Nanobody variants against a Streptomyces PqqD family chaperone

The target is a PqqD family chaperone of lasso peptide biosynthesis from Streptomyces, possibly a single domain of the full protein. The site spans its beta strands, the adjoining loops and nearby helices.

Target sequence: MSYSLAPHVAAAETDDGMVLLHETTGRYWMLNTTGAAVVRSLRQGKEVAEIVDELSARFSLDITRVTADVDALLKRLTEAGLVTR

Starting nanobody (VHH, 123 residues): QLQLQESGPGLVKPSETLSLTCTVSGGSVISDGSSNGWIRQPPGKGLEWIGHIFSSGRTYYNPSLENRVTISVDTSKNQFSLKLSSVTAADTAVYYCARGIRVSRLYYEFEVRGQGTLVTVSS

The predicted pose of the binder on its target:
Amino acid sequence: MSYSLAPHVAAAETDDGMVLLHETTGRYWMLNTTGAAVVRSLRQGKEVAEIVDELSARFSLDITRVTADVDALLKRLTEAGLVTR
Amino acid sequence: QLQLQESGPGLVKPSETLSLTCTVSGGSVISDGSSNGWIRQPPGKGLEWIGHIFSSGRTYYNPSLENRVTISVDTSKNQFSLKLSSVTAADTAVYYCARGIRVSRLYYEFEVRGQGTLVTVSS
């Protein structure tokens, strides 16, 4: 199952991350480098399992922790209307 | 309860610097995991992120505003501020200060926003 950005969500790249802003509701999120990589990978059409593998390798992070953090992030972004399944 | 209130001039001349202050009440302007920043909404357009300053003092700015933005904190007054230099009519907008809190190792989430203040850039 894959996710995508919801309609009317703007993404602004920053030096070390990304801001997601819903242009009509004003809900926004600031993502750090790792969180921004998640969103960029979703926009490329990657599945969550692939994203977790790449993040764990890229940032030398424990895969169990990365899985939990990515799942929590996607749940919260969905609840905020910034991402759809 | 934490509250934010924008203050500053509502009218700024082209080429001058827009300067706004956000006063924090019901809590400290700096707290562990906090992020304080600014967003704006030009008339008839969607909201636009300007930038944030974190409790560490590190700043992140929207690249579309390039080097025109400075955000700073004054802990003695429990305030943070926005300076936007070399303004044009395109900078006319309702400006909101905002406060986020770190939720995980990946992101900060919006916690509270001020009511907004209109700044018009006009000669």

Residues are numbered sequentially along each chain. All structures and outcomes here come from prediction rather than measurement.

At the start, the binder's CDR3 runs along target residues Arg27 to Asn32 and reaches the helix bearing Asp69, Leu73 and Arg76. CDR2 and the framework cover the strands around target Thr14, Val19, Tyr28 and Met30. Each trial alters the best design so far, called the incumbent, and is compared with it.

Trial 1. Arg105Ser, in CDR3, is expected to leave binding about the same, so the starting design remains the incumbent. The arginine forms a salt bridge with target Asp69 but also lies near the positive charge of target Arg65. Serine gives up both and keeps the backbone hydrogen bond to target Asn32. The lost attraction and the relieved repulsion may roughly cancel.

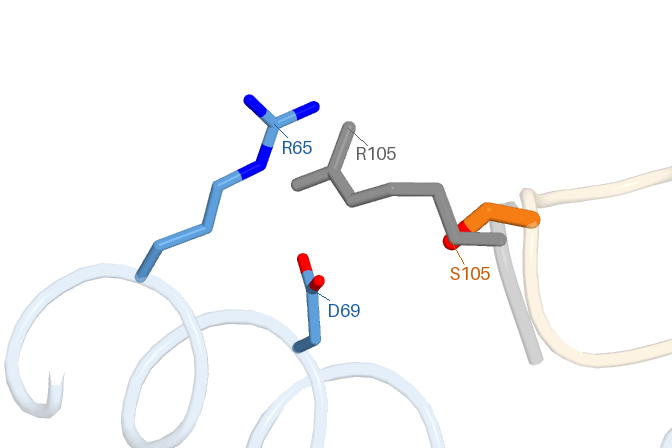
Arg105Ser, with the old side chain in gray, the new one in orange, and target Arg65 and Asp69 in blue. In every panel, a dashed line is a polar contact in that particular model; the text follows the consensus of the predictions, so the two can differ.

Trial 2. Tyr60Asn in CDR2 and Phe110Asn in CDR3 together give what is expected to be a much stronger binder, and both are carried forward. Tyr60 rests against target Asp16 and Met30, whereas Asn60 touches Thr14 and hydrogen bonds to Asp16. Asn110 stays against target Tyr28, as the phenylalanine does, and adds hydrogen bonds to its backbone. A small amide is a plausible partner for the acidic Asp16, but this trial alone cannot divide the credit between the changes.

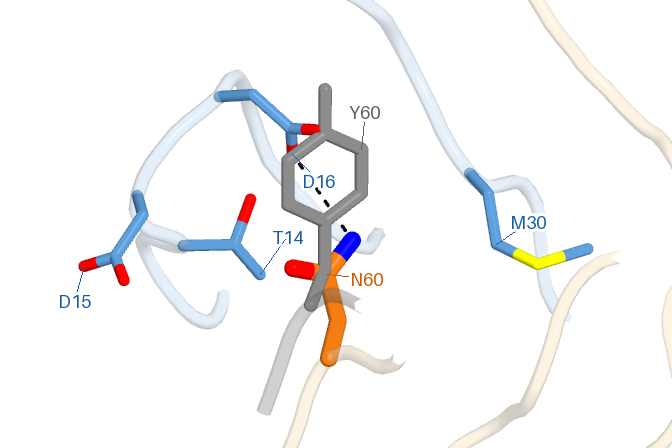
Tyr60Asn beside target Thr14, Asp15, Asp16 and Met30.

Trial 3. With Arg105Tyr, the design is expected to be a weaker binder, and the change is dropped. Tyrosine keeps the backbone bond to target Asn32, leaves Arg65, and trades the salt bridge with Asp69 for a hydrogen bond and packing. Since serine loses that bridge at no evident cost, the bulky ring is the likelier problem.

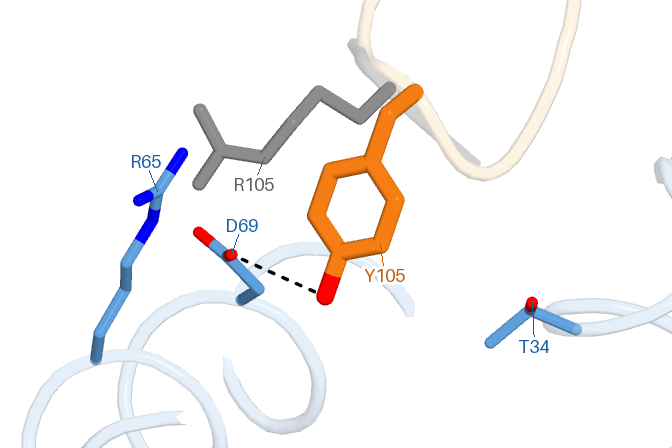
Arg105Tyr with target Thr34, Arg65 and Asp69.

Trial 4. His52Leu, in CDR2, is expected to make a much weaker binder, so histidine stays. In the incumbent, His52 lies against target Met30. Leucine touches both Met30 and Tyr28, while binder Ile39 loses Tyr28 and Phe54 replaces Ser35 against Met30. These shifts hardly explain so large a drop. The position may need a flat, polar ring, which in the starting design hydrogen bonds to target Tyr28.

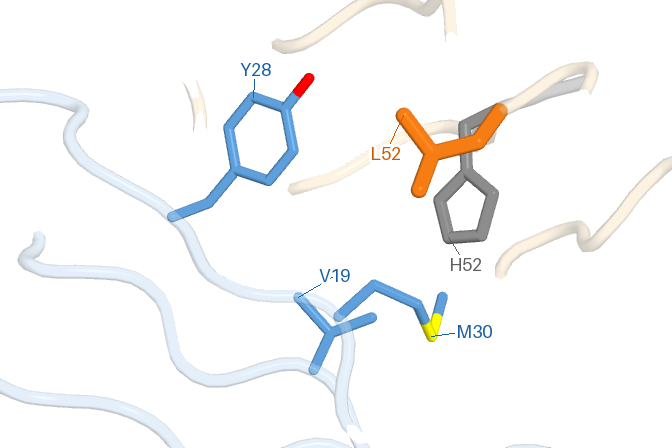
His52Leu among target Val19, Tyr28 and Met30.

Trial 5. The CDR1 change Ser35Ala is expected to yield a stronger binder, which becomes the incumbent. Both side chains touch target Met30 and no other contact changes, so the contacts do not account for the gain. One possibility is that a methyl group suits the nonpolar methionine better than a hydroxyl does.

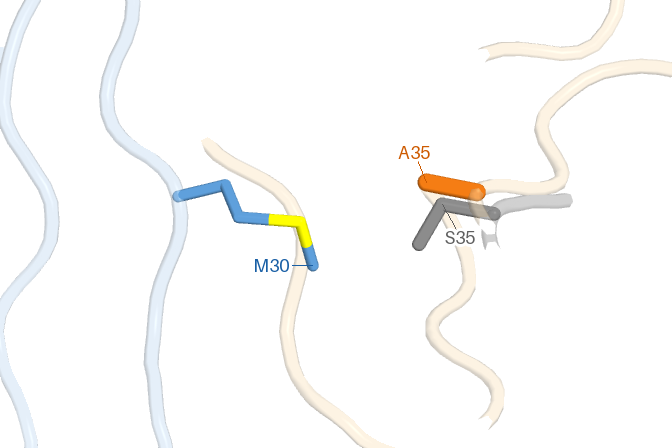
Ser35Ala next to target Met30.

Trial 6. Asn60Asp is expected to be a weaker binder and is set aside. Aspartate still touches target Thr14 but loses the hydrogen bond to Asp16, and several contacts around target Tyr28 rearrange. The two side chains are nearly the same shape, which points to chemistry: the amide can donate a hydrogen bond to Asp16, while a carboxylate probably repels it.

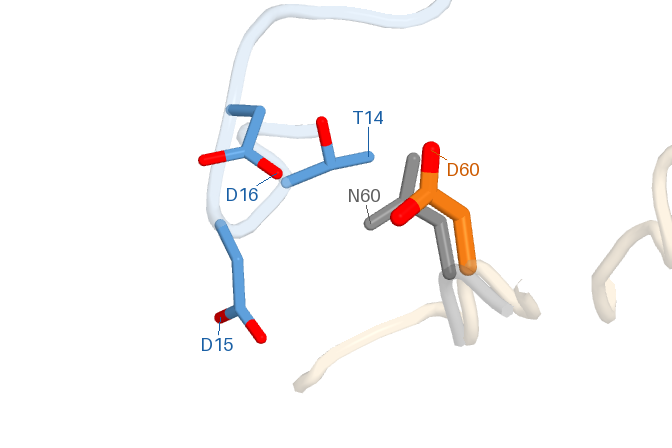
Asn60Asp beside target Thr14, Asp15 and Asp16.

Trial 7. After Leu106Glu in CDR3, a much weaker binder is expected, and the incumbent stands. Leucine sits among target Thr34, Asp69 and Leu73. Glutamate leaves all three and lies against Asn32, with which the backbone hydrogen bond persists. A likely cause is the negative charge, brought close to the acidic Asp69 and the nonpolar Leu73.

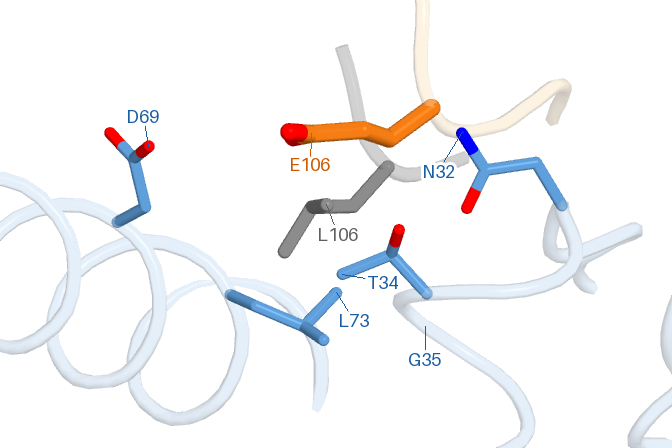
Leu106Glu with target Asn32, Thr34, Asp69 and Leu73.

Trial 8. The His52Val variant is expected to be a much weaker binder and is not kept. Valine touches target Met30 as histidine does, but binder Ala35 loses Met30, Trp49 loses target Ala12, and Asn60 moves its hydrogen bond from target Asp16 to Thr14. A short, branched side chain seems to unsettle its neighbours. As with leucine, a nonpolar contact with Met30 appears to be no substitute for the histidine ring.

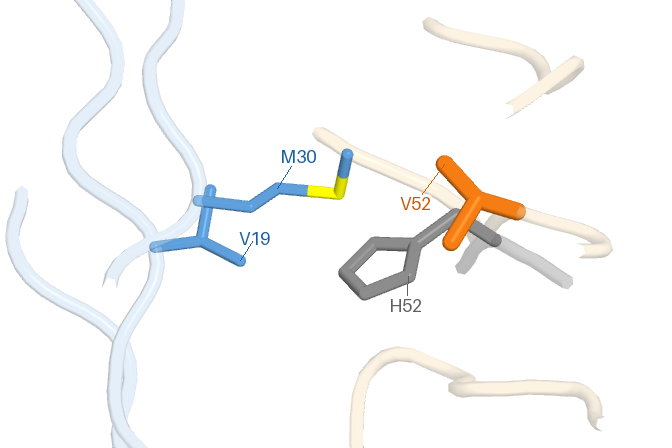
His52Val near target Val19 and Met30.

Trial 9. Combining Gly37His in CDR1 with Tyr108Ala in CDR3 is expected to give a much weaker binder, so neither goes forward. Gly37 only grazes target Tyr28, while histidine presses on both Tyr28 and Met30. Ala108 retains the tyrosine's backbone bond and contact with Met30. Binder Ile39 and Trp49 come away from Tyr28, although Arg99 and Gly100 gain backbone bonds to it. Crowding at position 37 is plausible, but cannot be separated from the loss of the ring at 108.

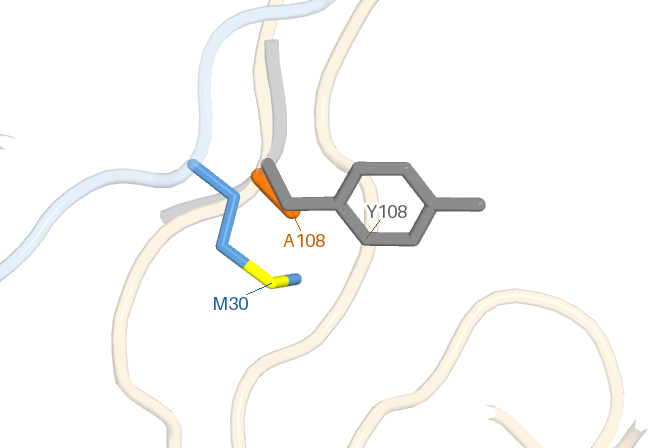
Tyr108Ala alongside target Met30.

Trial 10. Asn110Phe, which restores the starting residue, is expected to produce a stronger binder and is adopted. Phenylalanine gives up the asparagine's extra hydrogen bond to the backbone of target Tyr28, but keeps the main-chain pairing and the packing. Binder Trp49 and His52 both gain hydrogen bonds to Tyr28, so the ring may help seat that residue. The result also suggests that the gain in trial 2 comes from Tyr60Asn.

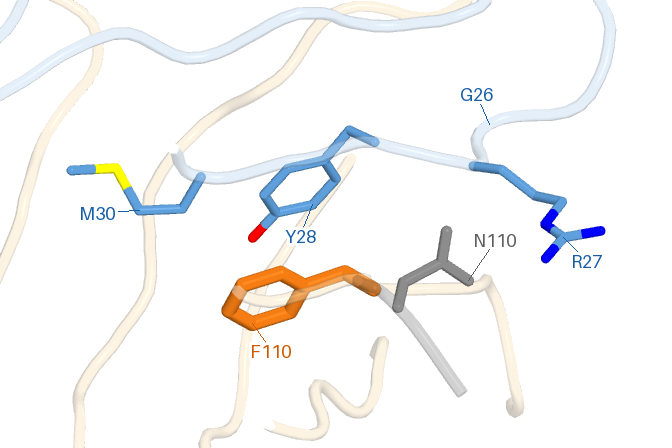
Asn110Phe with target Gly26, Arg27, Tyr28 and Met30.

Trial 11. A design carrying Gly37Pro and Tyr108Asn is expected to be a much weaker binder, and both changes are discarded. Proline makes fuller contact with target Tyr28 than glycine does. Asn108 keeps the backbone bond to target Met30 and adds packing there, while binder Ile39 and Leu47 lose contacts along the target loop from Thr24 to Gly26. Proline may strain the binder's backbone, but again either change could be responsible.

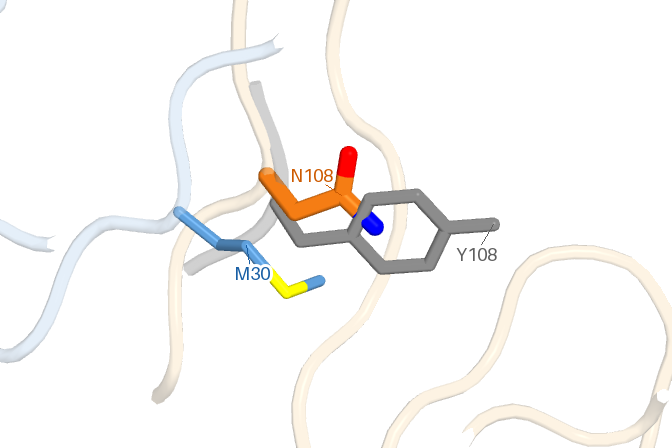
Tyr108Asn alongside target Met30.

Trial 12. Phe110Tyr is expected to make a much weaker binder, so phenylalanine remains. Tyrosine preserves the backbone bond and packing with target Tyr28 and also reaches Arg27. However, binder Trp49 loses its hydrogen bond to Tyr28, and framework contacts with target Thr25 and Gly26 are lost. The only addition is a hydroxyl, which suggests a snug space with little room beyond the ring's tip.

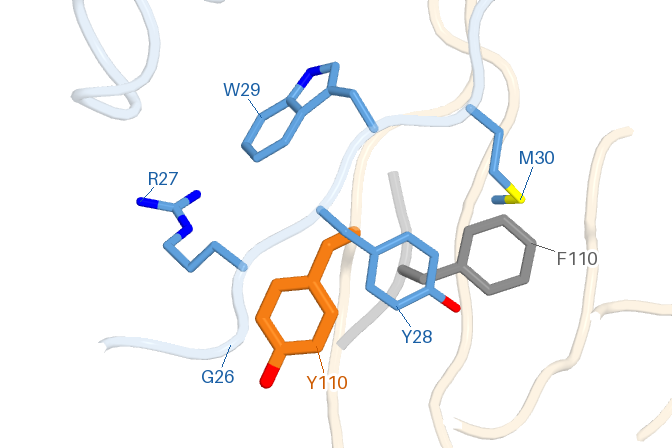
Phe110Tyr beside target residues Gly26 to Met30.

Trial 13. Leu106Thr is expected to be about as strong a binder as the incumbent, which keeps its place. Threonine holds the backbone bond to target Asn32 but loses the leucine's contacts with Thr34, Asp69 and Leu73. That packing therefore seems dispensable, which supports charge as the cause of the drop in trial 7.

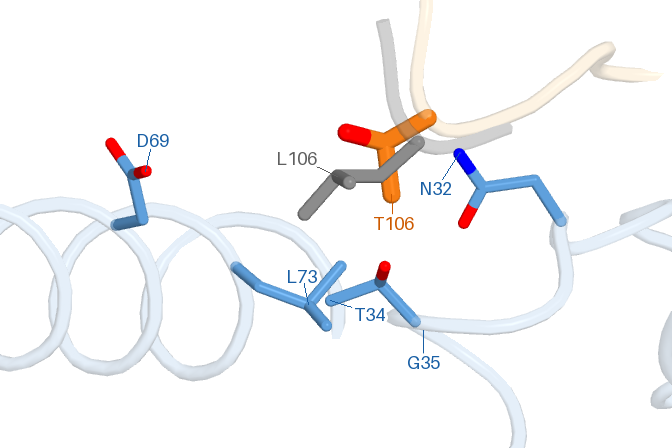
Leu106Thr with target Asn32, Thr34, Asp69 and Leu73.

Trial 14. For Arg105Phe the expectation is a weaker binder, and arginine is retained. Phenylalanine keeps the backbone bond to target Asn32 and lies against Leu61 and Asp69, with no salt bridge or contact with Arg65. Both aromatic residues tried here fare poorly while serine is tolerated, so a large ring probably fits this charged patch badly.

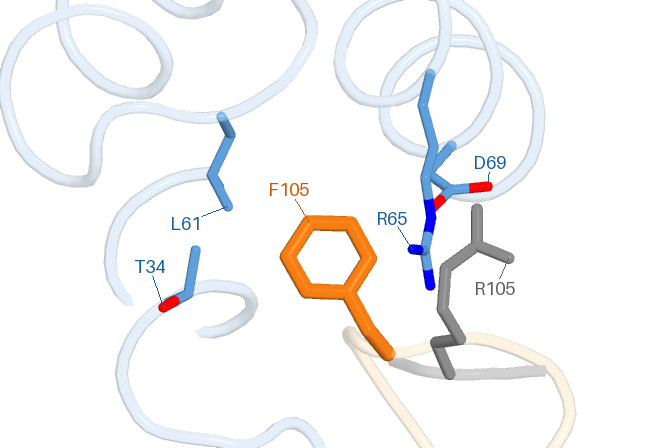
Arg105Phe among target Thr34, Leu61, Arg65 and Asp69.

Trial 15. Tyr107Leu, in CDR3, is expected to be a weaker binder and does not replace the incumbent. Tyrosine lies against target Trp29, Leu31 and Leu73 and hydrogen bonds to Arg76. Leucine touches all four but cannot form the hydrogen bond. It probably satisfies the hydrophobic patch in part, while lacking the broad ring and polar tip.

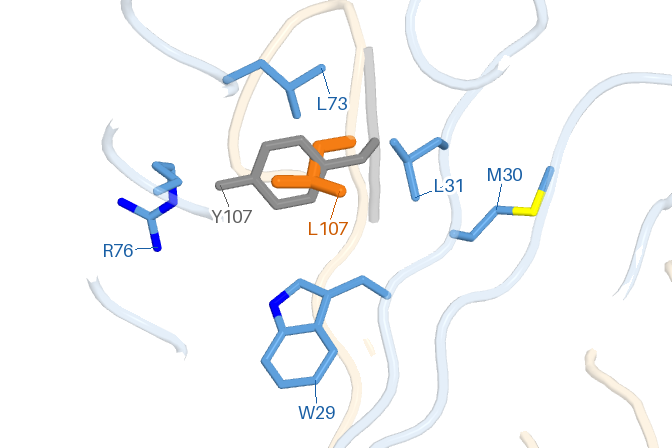
Tyr107Leu with target Trp29, Leu31, Leu73 and Arg76.

Trial 16. With Tyr107Glu, a much weaker binder is expected, so tyrosine stays. Glutamate forms a salt bridge with target Arg76 and a hydrogen bond to Trp29, but loses the tyrosine's contacts with Leu31 and Leu73. Leucine keeps those contacts and costs less, so covering this nonpolar patch appears to matter more than pairing with the charge at its edge.

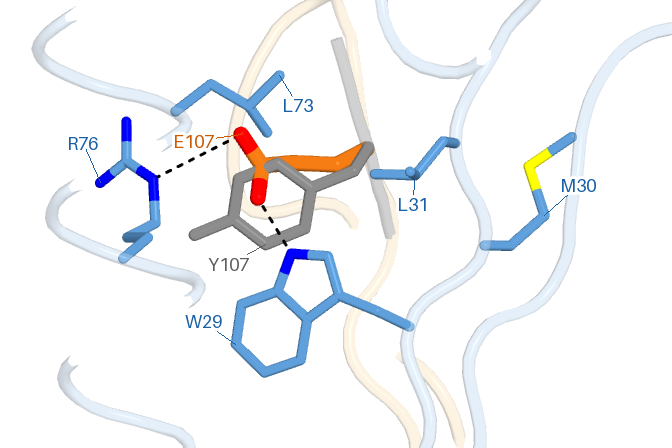
Tyr107Glu with target Trp29, Leu31, Leu73 and Arg76.

Trial 17. Asn60Met is expected to give a weaker binder and is not adopted. Methionine touches target Thr14 and Met30 as asparagine does, but makes no hydrogen bond to Asp16. Tyrosine and aspartate also lack that bond, which suggests that it underlies the preference for asparagine.

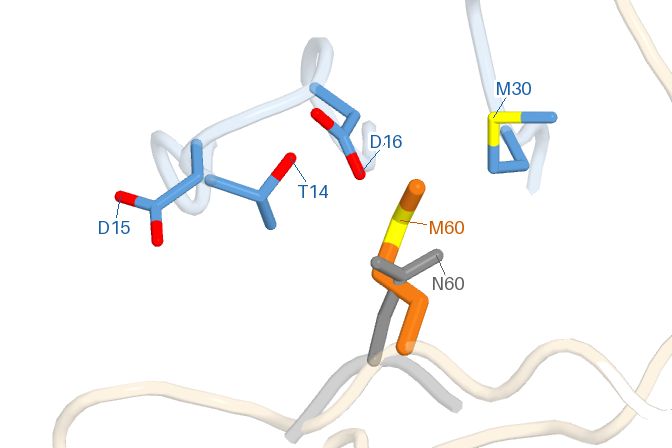
Asn60Met beside target Thr14, Asp15, Asp16 and Met30.

The best design overall is the incumbent from trial 10. It differs from the start by Ser35Ala and Tyr60Asn, position 110 having returned to phenylalanine. It is expected to be a much stronger binder than the starting design, and its interface is predicted with confidence.

Final sequence: QLQLQESGPGLVKPSETLSLTCTVSGGSVISDGSANGWIRQPPGKGLEWIGHIFSSGRTNYNPSLENRVTISVDTSKNQFSLKLSSVTAADTAVYYCARGIRVSRLYYEFEVRGQGTLVTVSS

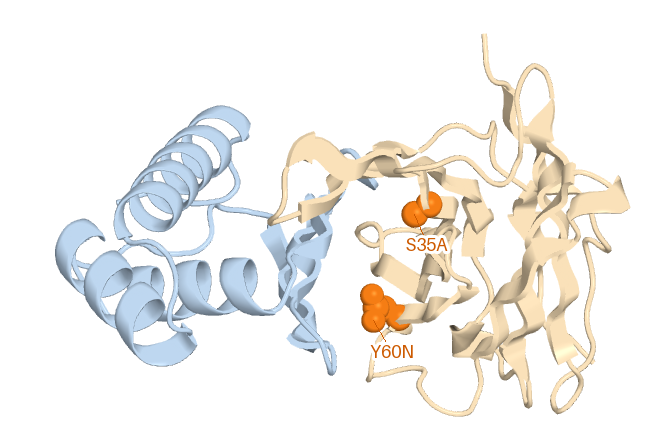
The final complex, with the target in pale blue, the binder in pale orange, and the Ser35Ala and Tyr60Asn side chains as orange spheres.

Against this target, the predictions favor a CDR3 whose backbone at positions 106, 108 and 110 pairs with target Asn32, Met30 and Tyr28. They favor tyrosine at 107, covering target Trp29, Leu31 and Leu73 while reaching Arg76, and phenylalanine at 110, which joins binder Trp49 and His52 around target Tyr28. Outside CDR3, the preferred side chains are histidine at 52, alanine at 35, and asparagine at 60 as a compact hydrogen bond donor to target Asp16. Salt bridges from binder Arg58 to target Asp16 and from binder Glu109 to target Arg27 are present, though no trial tests them.

Positions 105 and 106 allow some latitude, accepting serine and threonine respectively. The predictions disfavor aromatic rings at 105, acidic residues at 60, 106 and 107, aliphatic replacements at 52, 60 and 107, and an added hydroxyl at 110. Gly37 and Tyr108 are best left in place, with the caveat that they are only ever changed together.